Student: The target is the DUF4258 domain-containing protein.
Target sequence: MSGKDHVWLDDIIEAIQGGGVRITDHAYEEANADRLKFDEIYFSALLGEVIEEYQDDSPYPSVLIFGQTFGGDPIHSVWAYNETNRWAVLITVYRPDPNLWIGCKVRKR
Starting design: ELERLERMFEILDRGLDALAARLLSRGSVDEAIAIRLKILEMAREFLRARIERLSSSDEPPSDEEIREAAFILRRFARLIIRFERALDRSSRQ

Here is the predicted structure of the unmutated complex.
């Protein structure tokens, strides 16, 4: 499965739909700090768009997904995929800072 | 373009109803399948609200609004197809 970078999104989506999600301690803390419910985070990722890829992330590549809460608020979430147990791993999540992002999708220079 | 998105949504909406009815006819429900259905029902209501907002606006929707709705509709269609495949696998014993 190594070297199939384009299939990570499909694998992540499948894992989230099936409830195979691992939340890192950092992501858990970030979600609580931003008052984001995990159901909304999963929803935002399932209907979201990959806006950046981090090929060099260890131990697995990760993707940044732009999505929305039920009320339409922008969310950024970073996901990796664990091939061994076929789980998606939520690395971090946050509400994008408009000082750092144009339209919530493009990093400012 | 909005009328095309409305027609696509209606097709997917009825498709989800048909799949949900198929699930109900089985009696007991596997937890993994129930989670998938819950997510699809949430996505349906999100899309319904979005499309209704676009169609009720006094101004025509922007190109960006149309592209966003179309993207979400395509993702919803893919999630429905994945759900159907999961139902088919669970009935192949």
């Amino acid at each position: 499965m190594s070297g199939k970078d384009h299939v990570w999104l499909d694998d992540i989506i499948e894992a989230i739909q099936g409830g195979g999600v691992r939340i890192t301690d950092h992501a858990y803390e970030e979600a609580n700090a931003d008052r984001l419910k995990f159901d909304e985070i999963y929803f935002s990722a399932l209907l979201g768009e990959v806006i950046e890829e981090y090929q060099d992330d260890s131990p697995y590549p990760s993707v940044l997904i732009f999505g929305q809460t039920f009320g339409g608020d922008p969310i950024h979430s970073v996901w990796a995929y664990n091939e061994t147990n076929r789980w998606a791993v939520l690395i971090t999540v946050y509400r994008p800072d408009p000082n750092l992002w144009i339209g919530c999708k493009v990093r400012k220079r | 373009e909005l009328e095309r998105l409305e027609r696509m949504f209606e097709i997917l909406d009825r498709g989800l109803d048909a799949l949900a009815a198929r699930l109900l006819s089985r009696g007991s429900v596997d937890e993994a399948i129930a989670i998938r259905l819950k997510i699809l029902e949430m996505a349906r209501e999100f899309l319904r609200a979005r499309i209704e907002r676009l169609s009720s606006s006094d101004e025509p929707p922007s190109d960006e609004e149309i592209r966003e709705a179309a993207f979400i509709l395509r993702r919803f269609a893919r999630l429905i197809i994945r759900f159907e495949r999961a139902l088919d696998r669970s009935s192949r014993q």
All the structures and binding effects here are computational estimates, and only experiments could confirm them. The first mutant carries two substitutions, L24→G in helix 1 and I35→F in helix 2. How does it compare with the starting design?

Tutor: It is predicted to improve binding, so it becomes the working design. Binder residue 24 has no steady contact with the target as leucine or as glycine. At position 35, isoleucine only grazes the target's Q17, whereas phenylalanine packs against the target's Q17 and Y42. A likely reason is that the larger aromatic side chain covers more of this surface. Since the two substitutions arrive together, this mutant alone can't say how much each contributes.

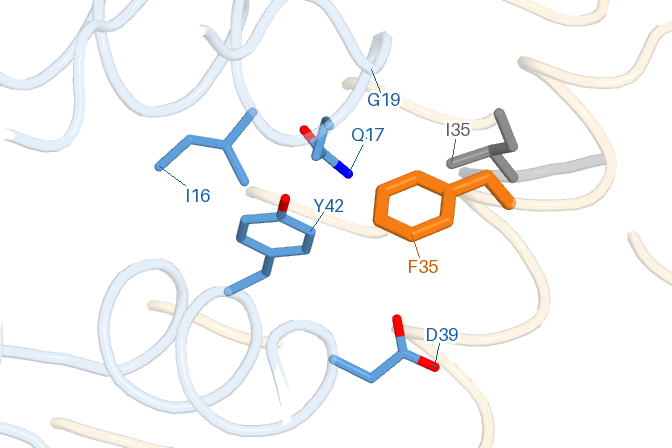
Close-up of I35→F, with the old side chain in gray, the new one in orange and the target's residues, including Q17 and Y42, in blue. In every panel, a dashed line is a polar contact in that particular model; only those that persist from model to model count as bonds in the text.

Student: Next is M42→H, also in helix 2. What does that do to the working design?

Tutor: It is predicted to be neutral, so the working design keeps M42. The methionine packs on the target's F43, and the histidine packs on both F43 and F70 of the target. Elsewhere, though, binder E45 loses its packing on the target's F70, and binder R82 loses its packing on the target's I13. The gain and the losses may roughly cancel.

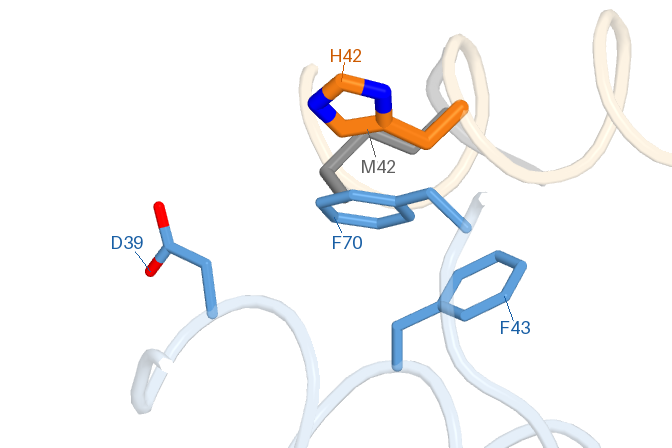
Close-up of M42→H beside the target's F43 and F70.

Student: Then S25→A in helix 1 plus L79→I in helix 3. Does the pair help or hurt?

Tutor: By the score, this mutant is inferior to the working design, which stays as it is. Binder residue 25 touches nothing steadily before or after. L79 packs on the target's Q17 and L46, and its backbone also hydrogen-bonds to Q17. Isoleucine keeps the packing but not that hydrogen bond. Two other contacts go as well: binder E68's hydrogen bond to the target's Q68, and binder R82's packing on the target's I13. Leucine and isoleucine are alike in size and polarity, so the lost polar contacts are the more plausible cause, though the pair can't be separated.

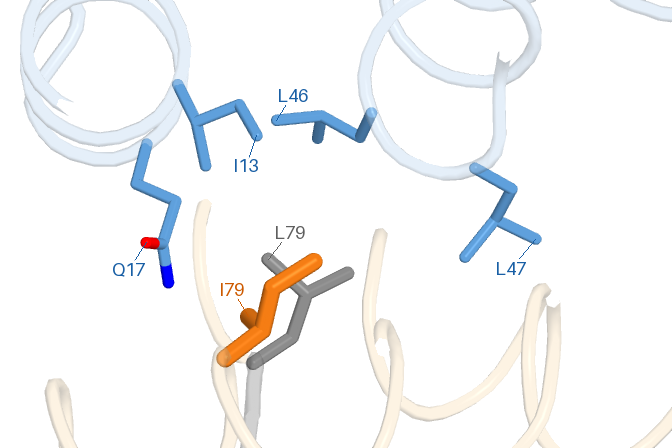
Close-up of L79→I near the target's Q17 and L46.

Student: What about F35→L plus L79→W, one in helix 2 and one in helix 3?

Tutor: This mutant is predicted to impair binding severely, and the working design is unchanged. At position 35, leucine has no steady contact where phenylalanine packs on the target's Q17 and Y42. At position 79, tryptophan packs on the target's D10, I13 and L46, and its side chain hydrogen-bonds to the backbone of L46. It gives up leucine's contacts with Q17, including the backbone hydrogen bond. Around it, binder R75 loses its packing on the target's I13 and L46, and binder R82 loses its packing on I13. One inference is that so bulky a side chain crowds the neighboring arginines. The share owed to each substitution stays open.

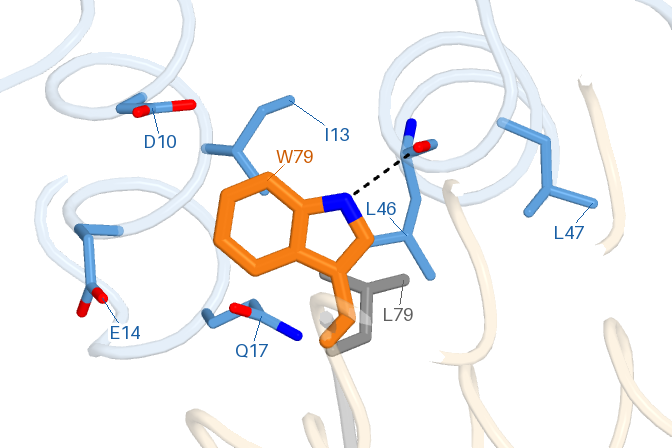
Close-up of L79→W with the target's D10, I13, Q17 and L46.

Student: The next mutant combines A43→L in helix 2 with R82→K in helix 3. How does it fare?

Tutor: It is far inferior by the score, so neither substitution is kept. A43 packs on the target's L47, and leucine there reaches F43 of the target as well. R82 forms salt bridges with the target's D10 and E14 and packs on I13, while lysine merely comes near D10, E14 and Q17. The wider interface shifts too. Binder F35 trades the target's Y42 for G18 and G19, and binder F46 gains packing on L47. Binder K38 loses its salt bridge with the target's D39, and binder I39 its packing on L46. Lysine is still positively charged, so a change of charge can't be the cause; the added bulk at position 43 may be what disturbs the fit, but the pair leaves that unproven.

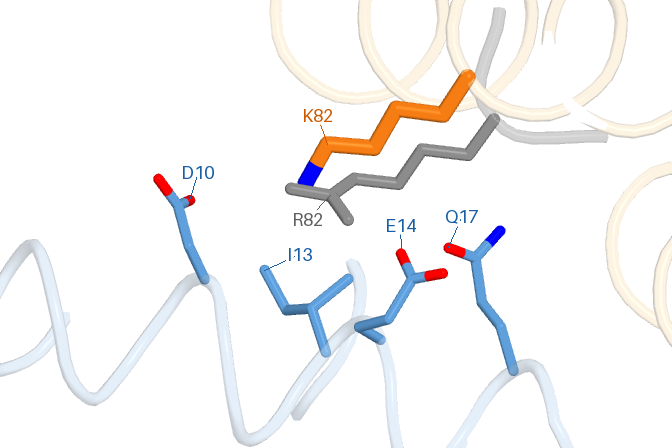
Close-up of R82→K near the target's D10 and E14.

Student: Now I39→M in helix 2 together with F76→W in helix 3. Better or worse?

Tutor: The pair is predicted to be beneficial, and both substitutions enter the working design. I39 packs on the target's L46 alone, while the methionine packs on the target's D39, F43 and L46. At position 76, phenylalanine and tryptophan alike only skim the target's L47. Binder R75 loses its packing on L46. Methionine's longer, more flexible side chain probably accounts for the wider reach at position 39, although the tryptophan's part in the gain is not isolated.

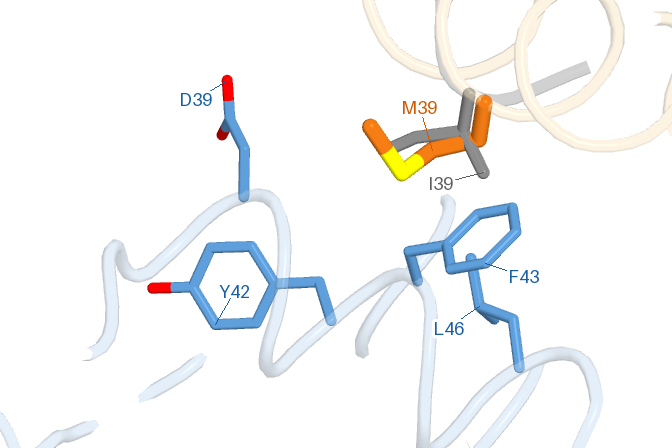
Close-up of I39→M with the target's D39, F43 and L46.

Student: E68→D is a single substitution in helix 3. What is its effect?

Tutor: It is predicted to be neutral, and E68 stays. The glutamate hydrogen-bonds to the target's Q68, whereas the aspartate forms a salt bridge with the target's K105. Both side chains are negatively charged, and one polar contact seems to stand in for the other at little cost or benefit.

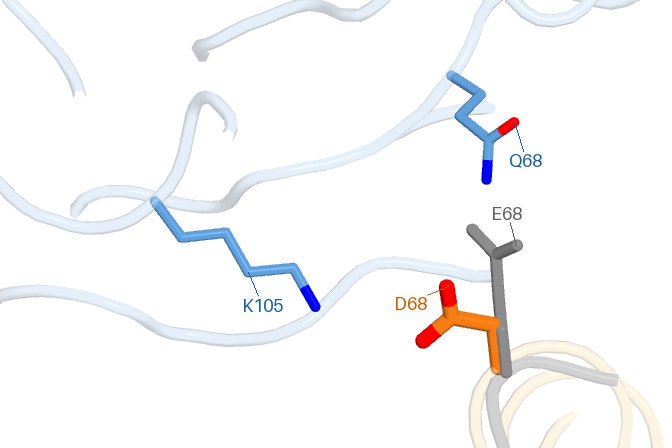
Close-up of E68→D with the target's Q68 and K105.

Student: Position 43 comes up again, this time alone, as A43→D. What happens?

Tutor: Predicted binding drops sharply, and the working design keeps its alanine. A43 packs on the target's L47. For the aspartate mutant the modelled placement is too uncertain to read any contacts from. A plausible reason is that a charged side chain is poorly suited to a spot facing a greasy leucine.

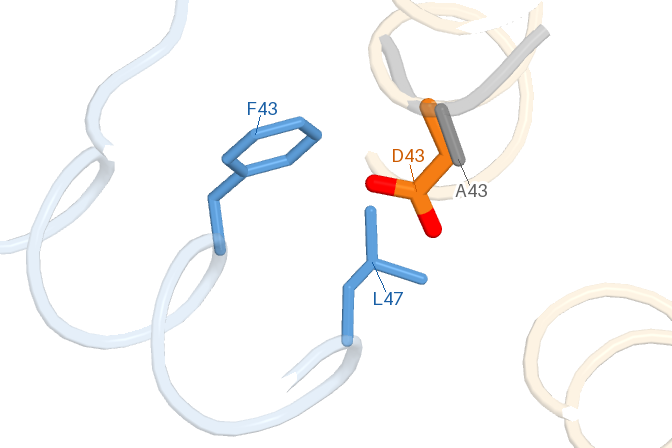
Close-up of A43→D, laid onto the earlier design's pose, with the target's F43 and L47.

Student: Then R75→P plus R78→P, both in helix 3. How do they do?

Tutor: They are predicted to be strongly deleterious, so both arginines remain. In the working design, R75 packs on the target's I13 and L47, and its side chain hydrogen-bonds to the backbone of L46 and G48. R78 lies near the target's D10 without a firm contact. The double mutant has no reliable predicted placement, so its contacts can't be compared. Proline tends to disrupt helices, which could well be the trouble here, but the mutant doesn't separate the two positions.

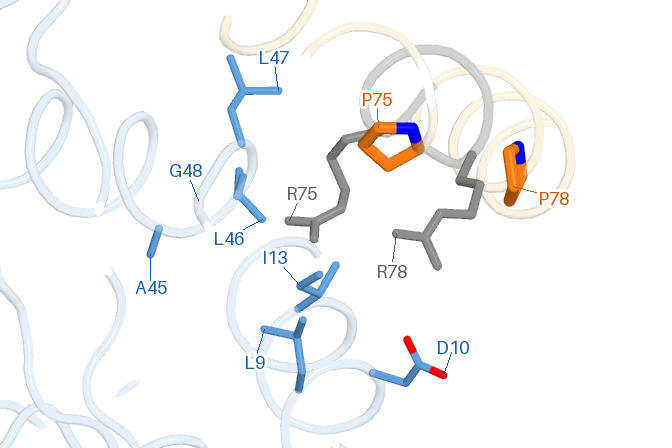
Close-up of R75→P and R78→P, laid onto the earlier design's pose, with the target's D10, I13, L46, L47 and G48.

Student: What if only position 75 changes, as R75→I?

Tutor: That is also far inferior by the score, and R75 stays. Isoleucine still packs on the target's L47, but the packing on I13 and the hydrogen bonds to the backbone of L46 and G48 are gone. There are gains elsewhere: binder F35 packs on the target's G18 and G19, and binder L79's backbone hydrogen-bonds to Q17. There are also losses, as binder M39 leaves the target's D39 and F43, and binder E45 leaves F70. Isoleucine's side chain can't form hydrogen bonds, which probably matters most, and here position 75 is tested on its own.

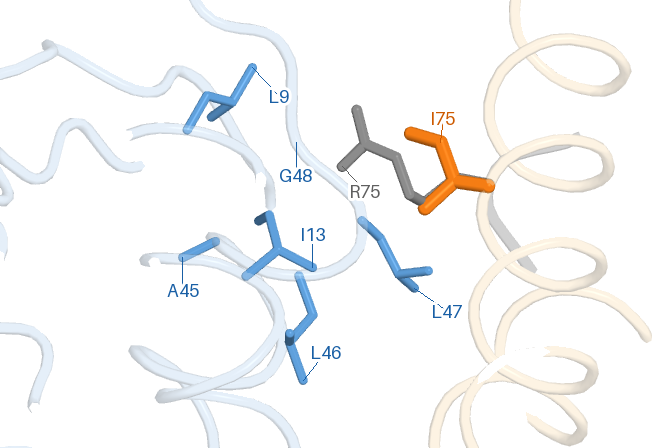
Close-up of R75→I with the target's I13, L46, L47 and G48.

Student: F71→H is next, again in helix 3. Is histidine tolerated?

Tutor: Not well: the mutant is predicted to impair binding, and the working design keeps F71. The phenylalanine packs on the target's G48 and E49. The histidine instead hydrogen-bonds through its side chain to the backbone of the target's L47 and G48. It seems that those polar contacts don't make up for the packing lost with a larger, greasier ring.

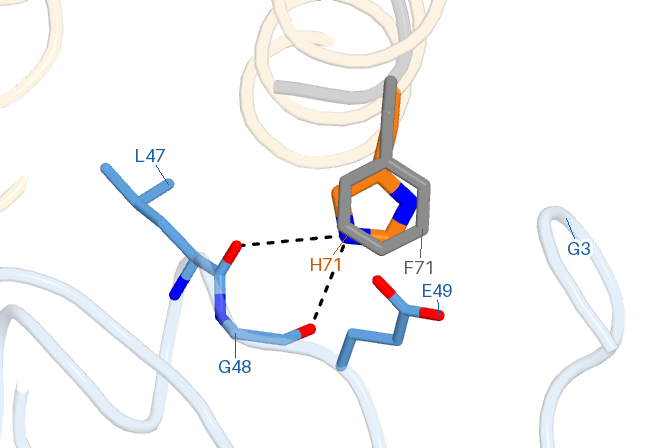
Close-up of F71→H with the target's L47, G48 and E49.

Student: How about F46→T in helix 2 with I72→W in helix 3?

Tutor: Together they are predicted to be highly deleterious, and neither is adopted. F46 packs on the target's F43 and F70, and threonine holds on to F43 only. I72 packs on the target's L47, while tryptophan spreads over F43, L47 and Q68. Binder E68 also loses its hydrogen bond to the target's Q68. Losing a large aromatic side chain between two target phenylalanines is a likely part of the damage, though the tryptophan may contribute.

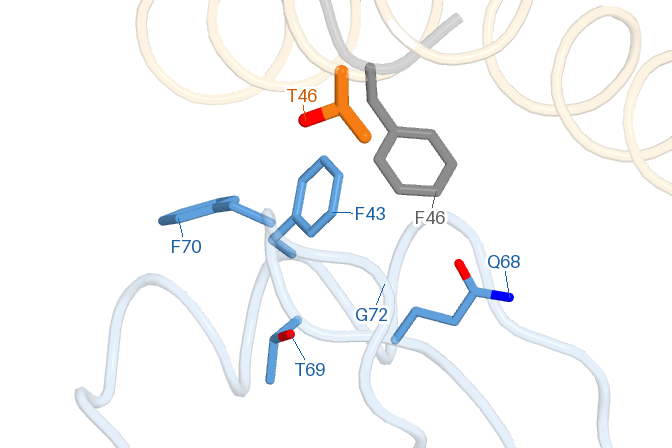
Close-up of F46→T with the target's F43, Q68 and F70.

Student: The next mutant has R36→Y in helix 2 and R78→I in helix 3. Where does it land?

Tutor: Below the working design, which is superior by the score and stays put. R36 forms a salt bridge with the target's E14 and also hydrogen-bonds to and packs on Q17. Tyrosine keeps both contacts with Q17 but not the salt bridge. At position 78, arginine sits close to the target's D10, and isoleucine has no steady contact. Binder F35 and L79 also lose their packing on Q17, and binder R82 its salt bridge with E14. The mutant removes two positive charges near the target's acidic D10 and E14, which fits the weaker prediction without dividing the blame.

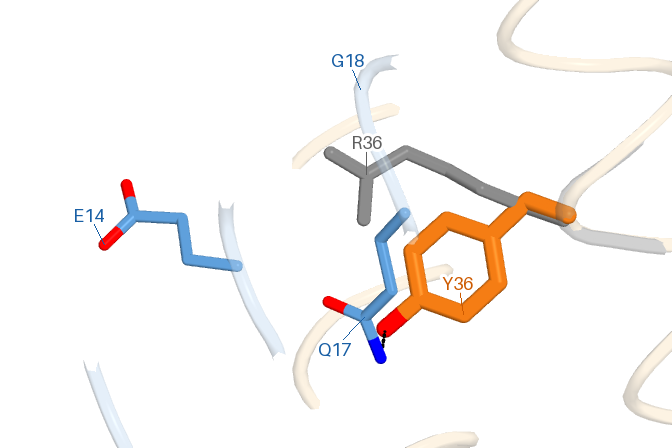
Close-up of R36→Y with the target's E14 and Q17.

Student: And K38→R, alone in helix 2?

Tutor: It is predicted to make no real difference, so K38 remains. Lysine and arginine each form a salt bridge with the target's D39. Both are positively charged, and that appears to be enough here.

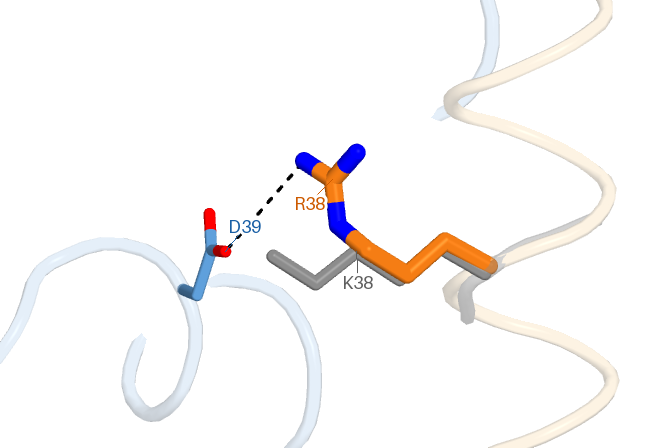
Close-up of K38→R with the target's D39.

Student: F35→I puts the starting residue back at position 35. What does that do?

Tutor: It is predicted to be deleterious, so F35 stays. The phenylalanine packs on the target's I16, Q17 and Y42, and the isoleucine has no steady contact. Binder K38 and M39 also lose their contacts with the target's D39, and binder L79 its packing on Q17. The smaller, non-aromatic side chain probably covers too little here. Because nothing else changes, this mutant supports a real contribution from phenylalanine at this position.

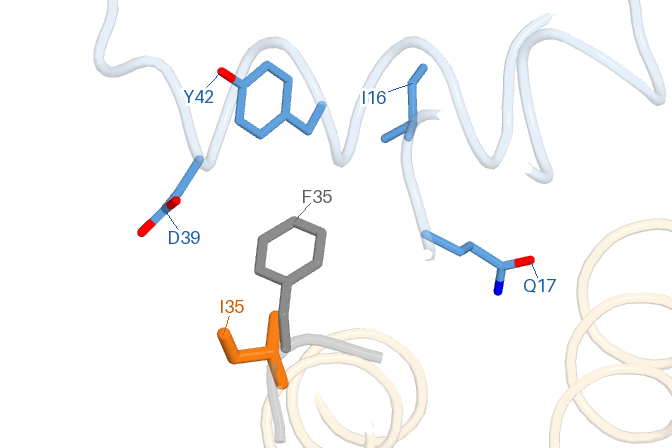
Close-up of F35→I with the target's I16, Q17 and Y42.

Student: Next, E45→D in helix 2 plus L79→Q in helix 3. Any effect?

Tutor: A large one: the mutant is predicted to impair binding badly, and the working design is retained. E45 packs on the target's F70, and the shorter aspartate has no steady contact. L79 packs on the target's Q17, while glutamine packs on L46 instead. Binder F35 loses the target's Y42, and the salt bridges from binder R36 to E14 and from binder K38 to D39 disappear. Glutamine's polarity may suit this greasy patch poorly, but the two substitutions can't be told apart.

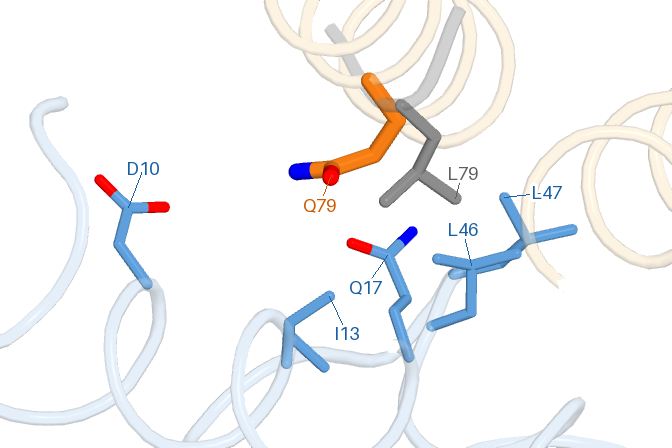
Close-up of L79→Q with the target's Q17 and L46.

Student: M42→H returns, now on a working design that carries M39 and W76. Same result as before?

Tutor: No, this time it is superior by the score, and H42 joins the working design. The contacts don't explain why. Methionine and histidine both pack on the target's F43 and F70, and binder E45 even loses its packing on F70, as does binder L79 on Q17. An aromatic histidine is a reasonable partner for two phenylalanines, but that was equally true earlier, so the benefit seems to depend on the surrounding residues.

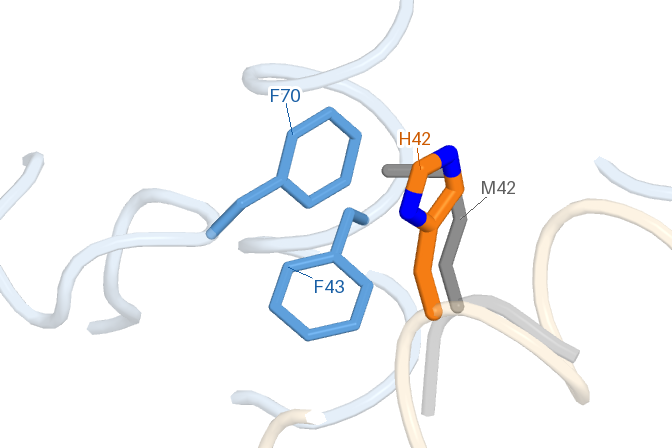
Close-up of M42→H, made in the later working design, with the target's F43 and F70.

Student: Then F46→S in helix 2 with W76→L in helix 3. How does this mutant compare?

Tutor: It is far inferior by the score, and the working design stands. F46 packs on the target's F43 and Q68, and serine has no steady contact at all. W76 only skims the target's L47, and leucine doesn't reach even that far. Binder R36 loses its salt bridge with E14 and its hydrogen bond to Q17, and binder E68 its hydrogen bond to Q68. Swapping a large aromatic side chain for a small polar one is the likelier source of harm, though the change at 76 is not ruled out.

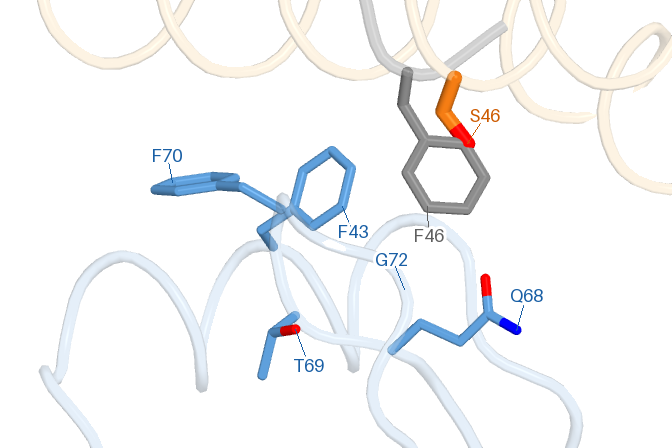
Close-up of F46→S with the target's F43, Q68 and F70.

Student: Which design comes out best overall?

Tutor: The one carrying L24→G, I35→F, I39→M, M42→H and F76→W, which is predicted to be far superior to the starting design.
Best design: ELERLERMFEILDRGLDALAARLGSRGSVDEAIAFRLKMLEHAREFLRARIERLSSSDEPPSDEEIREAAFILRRWARLIIRFERALDRSSRQ

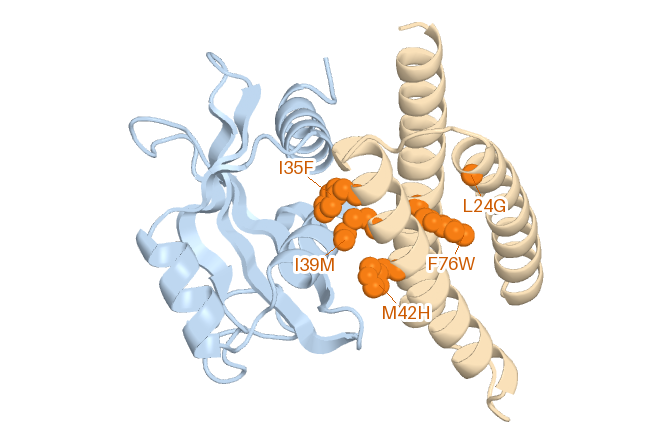
The whole final complex, with the target in pale blue, the binder in pale orange and the side chains that differ from the start as orange spheres.

Student: So what does this target want from a binder?

Tutor: The predictions favor a greasy, partly aromatic face on helices 2 and 3, ringed by charges that match the target's.

Position 35 wants phenylalanine, against the target's I16, Q17 and Y42. F71 is also favored over histidine. F46 looks important beside the target's F43, but both of its replacements came with other substitutions. Position 43 should stay small and uncharged: aspartate alone is badly predicted, and leucine fails in company with R82→K. Leucine is the best residue seen at 79, although isoleucine, tryptophan and glutamine were each tried only in pairs.

R75 is the clearest polar requirement, since it combines packing with hydrogen bonds to the target's backbone. Positive charge at 36, 78 and 82 suits the target's D10 and E14, with less certainty about each position. At 38 either lysine or arginine serves, and at 68 either glutamate or aspartate.

Methionine at 39 looks helpful, but it arrived with W76. Histidine at 42 helps only in the later setting, so a neutral substitution can be worth retrying once its neighbors change.

What to avoid is a charge at 43, small polar residues at 46, loss of the arginine at 75, and prolines within helix 3.